# Editing an antibody Fv against ureidoglycolate lyase

The starting design was an antibody Fv that met a Eubacteriales ureidoglycolate lyase through its three VH CDRs and the third VL CDR. All structures and binding outcomes here were computed, not measured.

Target: MREIKVSELTLEEFKPFGSFARMINPTARGNGVGGMAFYADLEILELGDTHAAAFSTTRVTNQMKPVIVALERHSHCGEGILSLDGDMLVYFAPAGAEYPKALEELKAFRVPAGVMLTIRPGVWHCMPFTVDTEVINVLNVLPERTYANDCEMHLLEEKDRTAIVC

Starting design: VH: EVQLVESGGGLVQPGGSLRLSCAASGFDFELSIIHWVRQAPGKGLEWVAEFFPYKKKLYYADSVKGRFTISADTSKNTAYLQMNSLRAEDTAVYYCARSNEAESVDDDPPYIDYWGQGTLVTVSS VL: DIQMTQSPSSLSASVGDRVTITCRASQSVGSYLAWYQQKPGKAPKLLIYSASSLESGVPSRFSGSRSGTDFTLTISSLQPEDFATYYCQQDKSTTITFGQGTKVEIK

A model of the two together, with the target as the first chain:
């Protein structure tokens, strides 16, 4: 079985795929008074030609081993990805890579709960995994009806399945 | 080595416009925050604007909002400050400066660690 | 905006003196405070970041400390090259602000 190691989550390492920011206790500067601080535009999502975003949830249970079995992409919009309640393992290939060559460019990251990822249009990804909890709930932000209108998915053959190792 | 070189300063009449440039080298320009900070003759430092090219985030001091525009060309590693509707109180040496970006979710916040030599803008009749 | 009030605005000192400059923030800035040195006709130079961390290449006679919203820059034994103007700066807020400066002059 193919294997990839977890990369450190830094903007330099994540740059081929998108951007990220802490939504809980941001390191960015805030503005406000008293006990309130507003952190404007921590992440900006590309919506393409649509004016409406949808907020969806992915609930993931512990799989025992994090094995990548599928890749998908959305070619006309980005995607916001935020674990609400536990660390997640995610994986991406750059937008310019075509399947199956995208398999050779996969990188994986451990992402703490409360860190928002934004990935660019065309970035390959699929199901996140749990790390040290039995369940995570992941917020996904996309234009409305993206899964109906803008989703290219490839199920991996058994020889191409890829384990994420720490 | 980090270098920041400002240019484009000069004499301009009130109500006029001027464009400052900051040529950068020796660091990852796209992942760094670029600032403009000014200093009127004999006075203290005043922050003017910042731009983070990678996330396209920008902020302005209230004194320049609506008149100044910060931008960058990452292919040239160059930041710009377009100054419009200039006033006498905009007379200052304009410094380009940088902050390092946060490299991971656990890093400390960025801070200004390098300054250019400055370019003089004089707004006078 | 968070206002940064430095004191004194100027001081005279001799080589070898211990010099203390203070900076007070109008509200909490945590440790998001830096100290800069500026000599006439030159750009500012970073001395201290995160309230108390010494920038690489800065002599160990410089130190910074924090007590609540009060911040202190100390030069333990003033040298001839330390005659300059010193600024504190906060970057907690989206509007970065500097103190008005403290000029350190030879006595």

Numbering is sequential along each chain, and residues without a VH or VL label belong to the target. VH Asp28 and Glu30 formed salt bridges with helical Lys15, CDR-H2 met the strand around Phe20, and VH Val105 lay against Phe20, Arg22, Pro112 and Val115. VH Glu50 and CDR-L3 converged on the loop residue Arg29.

## VH Lys55 to Ser, VH Tyr111 to His, VL Lys92 to Val

Against the starting design, these edits sharply lowered predicted affinity. VH Lys55 had bonded to the Phe20 backbone and paired with Glu43, a role for which serine lacks both reach and charge. The other positions had contributed little contact. The variant could not be placed reliably, leaving the cause uncertain.

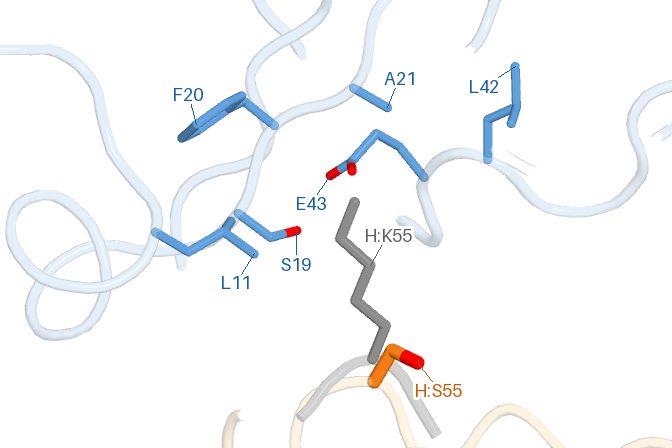
VH Lys55 to Ser near Phe20 and Glu43, with the old side chain gray, the new one orange and target residues blue. Only one of the repeated predictions is pictured each time, with dashes for its possible hydrogen bonds; the text follows the consensus of the predictions, so the two can differ.

## VH Tyr54 to Trp, VH Ala102 to Tyr

Introducing this pair produced no clear shift in predicted binding, and the incumbent stood. VH Trp54 kept the hydrogen bond to the Gly18 backbone but only packed against Lys15 and Arg120, to which tyrosine had bonded. VH Tyr102 reached Glu12, so added packing may have offset the lost bonds.

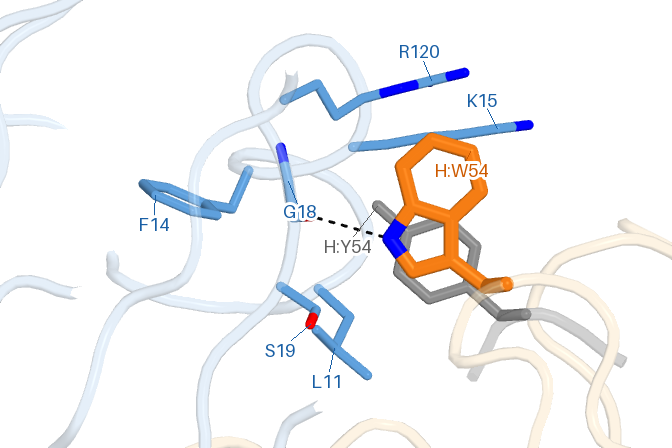
VH Tyr54 to Trp beside Lys15, Gly18 and Arg120.

## VH Ser104 to Thr, VL Lys92 to Ala

This variant was dropped, as it was predicted to bind worse. Before and after, VH position 104 only grazed Glu8 to Thr10, and VL position 92 only grazed the Arg29 loop. Such faint contacts did not explain the decline.

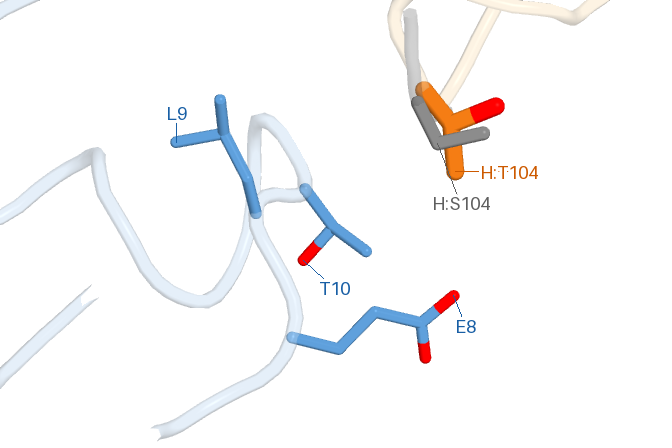
VH Ser104 to Thr near Glu8, Leu9 and Thr10.

## VH Tyr54 to Phe, VL Tyr32 to Arg

With these edits, the Fv became a stronger predicted binder and the new incumbent. VH Phe54 gave up tyrosine's hydrogen bonds but still packed against Lys15 and Ser19, suggesting that the ring mattered more than the hydroxyl. VL Arg32 brushed Thr27 and Arg29, where tyrosine had made no lasting contact, and VL Thr94 gained a backbone hydrogen bond to Arg29. Neither edit could be credited alone.

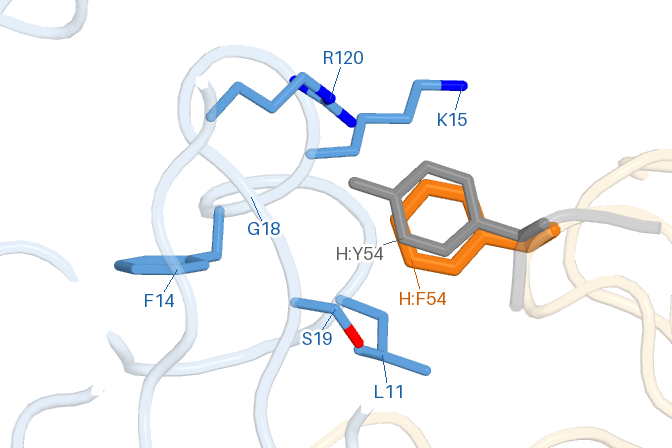
VH Tyr54 to Phe beside Lys15, Ser19 and Arg120.

## VH Ser99 to Thr, VH Pro110 to Asp, VL Arg32 to Tyr

The outcome of these edits was a loss of predicted binding. VH Pro110 and VL Arg32 had both lightly touched Thr27, whereas none of the replacements steadily engaged the target. Losing arginine's reach or proline's rigidity may have been responsible.

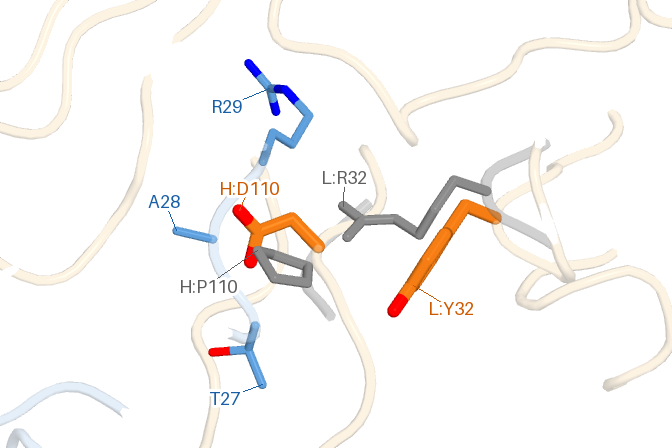
VL Arg32 to Tyr and VH Pro110 to Asp, with Thr27, Ala28 and Arg29.

## VH Leu31 to Ile, VH Leu58 to Lys, VL Ile96 to Leu

Relative to the incumbent, these edits raised predicted affinity and were carried forward. VH Ile31 still lay against Leu11 and Glu12, and VL Leu96 against Arg29, while VH position 58 remained out of contact. Elsewhere, VH Phe54 and Glu103 gained packing with Leu11, and VH Lys55 bonded to the Leu42 backbone. VH Glu103 lost its backbone bond to Leu11, and VH Val105 left Phe20 and Val115. A subtle reseating of the interface was one possible explanation.

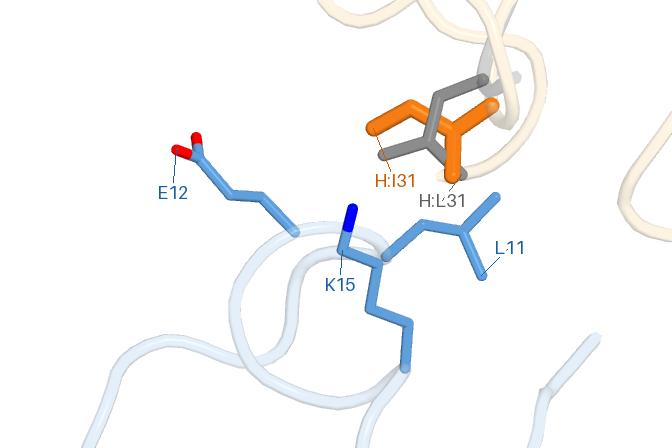
VH Leu31 to Ile beside Leu11, Glu12 and Lys15.

## VH Ile31 to Leu, VH Lys55 to Ser, VL Thr94 to Ile

Introducing these edits brought a steep decline in predicted binding. VH Ser55 retained none of lysine's bonds to Phe20, Leu42 and Glu43. VL Ile94 packed along Arg29 to Asn31 but lost threonine's hydrogen bonds to Asn31, while VH Leu31 added contact with Lys15. The missing polar interactions seemed the likeliest cause.

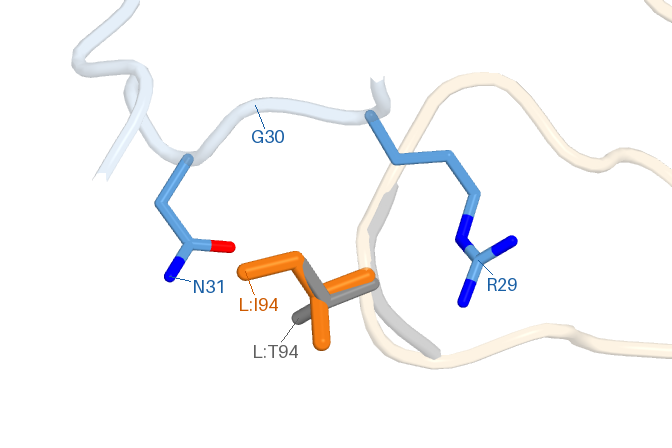
VL Thr94 to Ile beside Arg29, Gly30 and Asn31.

## VH Ile31 to Trp, VH Pro109 to Phe, VL Lys92 to His

This variant was discarded, with far worse predicted binding. VH Trp31 extended its packing to Lys15, and the salt bridge between VH Glu30 and that lysine disappeared, perhaps through crowding. VL His92 lost the backbone bond that the incumbent made to Gly30, and VH Phe109 lost proline's glancing contact with Thr27. CDR-H2 also shed bonds to Leu42 and Asp41, suggesting a widespread disturbance.

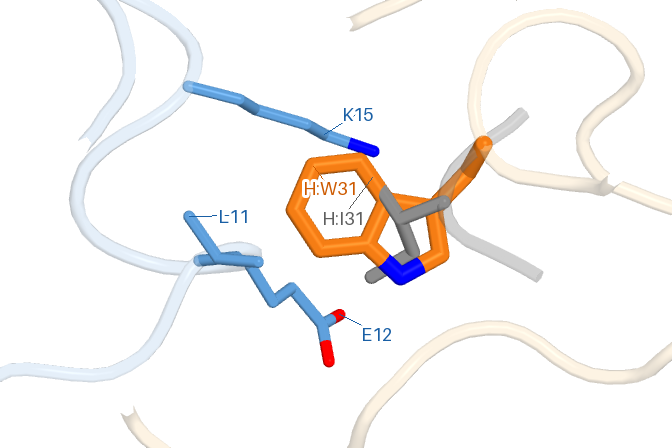
VH Ile31 to Trp beside Leu11, Glu12 and Lys15.

## VH Lys55 to Ser, VL Thr94 to Ile

With this pair swapped in, the Fv ended up a much weaker predicted binder. The edits removed the side chains that had engaged Glu43 and Asn31, although no dependable complex emerged to show new contacts. Keeping VH Ile31 evidently did not rescue the pair.

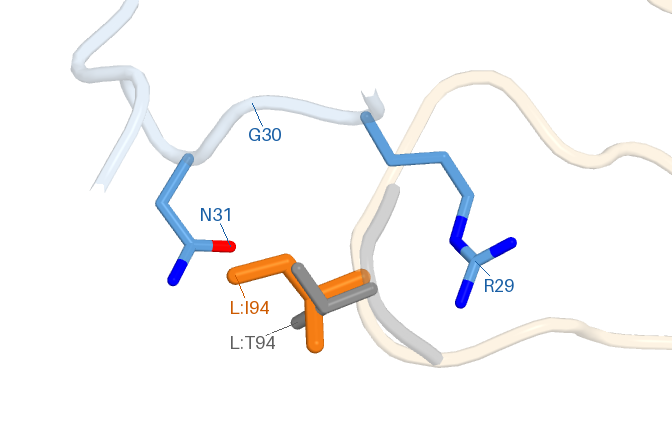
VL Thr94 to Ile, shown with Arg29, Gly30 and Asn31.

## VH Ser104 to Gly, VL Arg32 to Leu, VL Ser93 to Thr

These edits resulted in weaker modelled binding. In the incumbent, VL Arg32 bonded to the backbone of Thr27 and Ala28, which a leucine side chain cannot do. VL Thr93 kept the backbone bond to Arg29 but lost serine's bond to Asn31, while VH Gly104 remained peripheral. A looser polar grip on the target loop plausibly contributed.

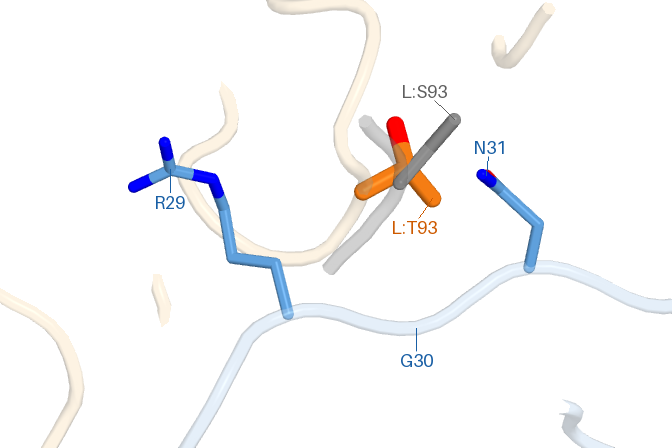
VL Ser93 to Thr beside Arg29, Gly30 and Asn31.

## VH Lys55 to Ser, VL Lys92 to Asn

With the incumbent as the baseline, these edits greatly lowered predicted affinity. VH Lys55 had held Phe20, Leu42 and Glu43, and the VL Lys92 backbone had held Gly30, but the new arrangement was too uncertain to read. Every variant carrying VH Ser55 had fallen heavily, which implicated that edit, although it was never tested alone.

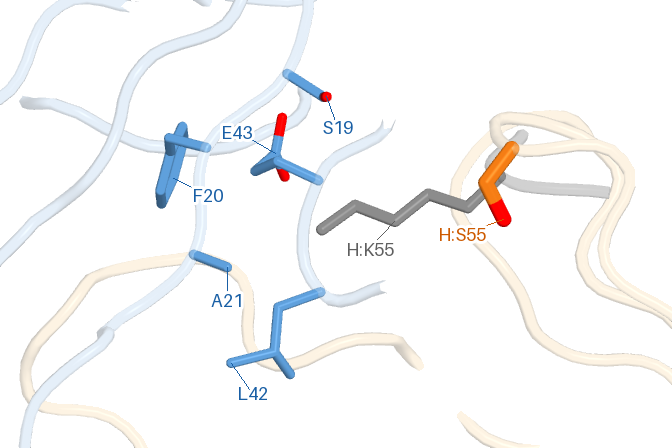
VH Lys55 to Ser, shown with Phe20, Leu42 and Glu43.

## VH Ser104 to Asp, VH Val105 to Phe, VH Asp108 to Leu

Introducing these edits led to a decline in computed binding. VH Val105 had packed with Leu9 and Pro112 and made a backbone bond to Arg22. Phenylalanine instead lay against Phe20, Arg22 and Val115 without that bond. The other edited positions stayed marginal, so the larger ring may have displaced CDR-H3.

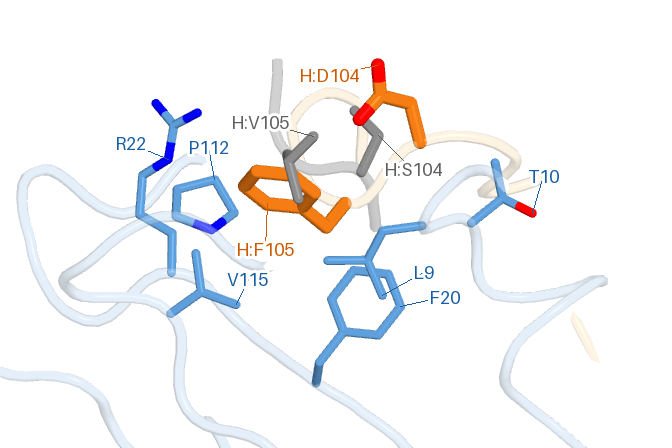
VH Val105 to Phe and VH Ser104 to Asp near Leu9, Phe20, Arg22 and Pro112.

## VH Ala102 to Pro, VH Ser104 to Thr

This variant was set aside for poorer predicted binding. VH Thr104 gained packing with Glu8, while VH Pro102 lost alanine's faint contact with Thr27. VH Phe54 and Glu103 no longer packed against Leu11, and VH Glu30 lost its bridge to Lys15. Both new residues restrict the backbone and may have shifted the loop.

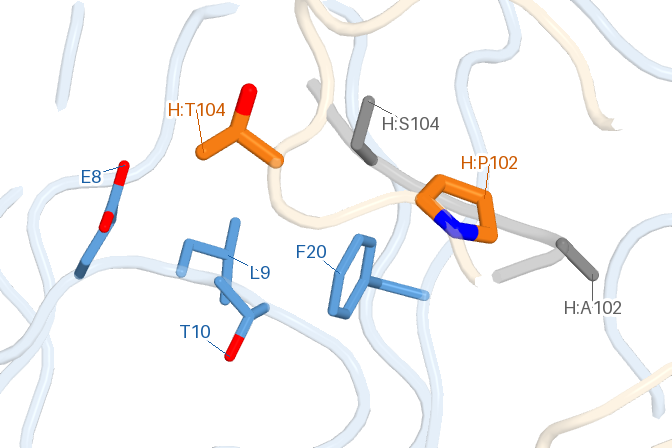
VH Ser104 to Thr and VH Ala102 to Pro, with Glu8, Leu9, Thr10 and Phe20.

## VH Asp107 to Glu, VL Thr94 to Ile

With these edits, the Fv was predicted to bind much like the incumbent, which was retained. The longer VH Glu107 gained a salt bridge with Arg22 and a hydrogen bond to Asn25, while VL Ile94 and Ser93 lost their bonds to Asn31. These effects may have cancelled, or both may have been small. Tolerance of VL Ile94 here further implicated VH Ser55 in the earlier losses.

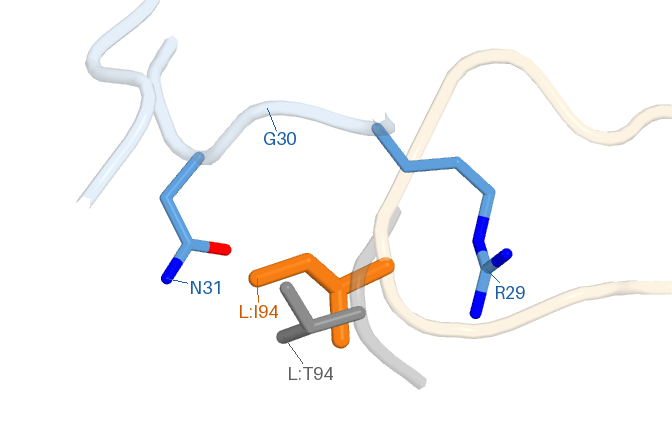
VL Thr94 to Ile alongside Arg29, Gly30 and Asn31.

## The resulting design

The best design combined VH Leu31 to Ile, Tyr54 to Phe and Leu58 to Lys with VL Tyr32 to Arg and Ile96 to Leu. Its interface was confidently modelled, and its predicted binding was far better than at the start.

Final design: VH: EVQLVESGGGLVQPGGSLRLSCAASGFDFEISIIHWVRQAPGKGLEWVAEFFPFKKKKYYADSVKGRFTISADTSKNTAYLQMNSLRAEDTAVYYCARSNEAESVDDDPPYIDYWGQGTLVTVSS VL: DIQMTQSPSSLSASVGDRVTITCRASQSVGSRLAWYQQKPGKAPKLLIYSASSLESGVPSRFSGSRSGTDFTLTISSLQPEDFATYYCQQDKSTTLTFGQGTKVEIK

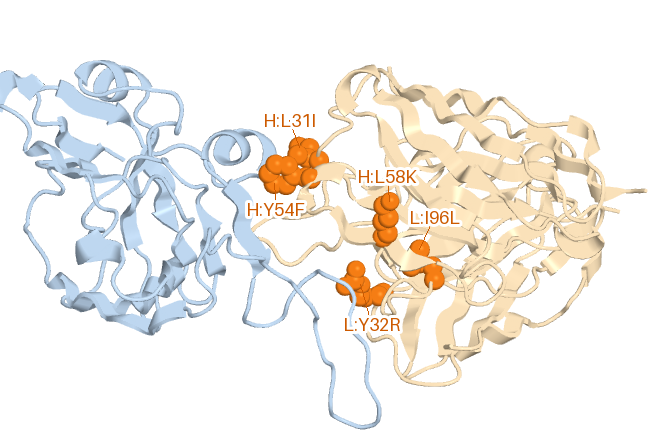
The final complex, with the target pale blue, the binder pale orange and side chains that differ from the start as orange spheres.

## What the predictions favored

The strongest indication was for a long, positive side chain at VH 55, able to reach Glu43 and the Phe20 and Leu42 backbones. The best design also kept VH Asp28 and Glu30 opposite Lys15, VH Glu50 opposite Arg29, and VH Lys57 on the Ala40 and Asp41 backbones, though these were never varied.

Around Leu11, the predictions favored moderate hydrophobic bulk, with isoleucine at VH 31 and phenylalanine at VH 54, and beside Leu9 and Pro112, valine at VH 105. The loop from Thr27 to Asn31 suited hydrogen-bonding partners, namely VL Arg32, Lys92, Ser93 and Thr94, with VL Leu96 supplying packing.

Because edits always came in groups, the cautions remained inferences. The predictions argued chiefly against serine at VH 55, and more tentatively against bulky aromatics at VH 31 or 105 and against replacing VL Arg32, VL Lys92 or VH Ser104.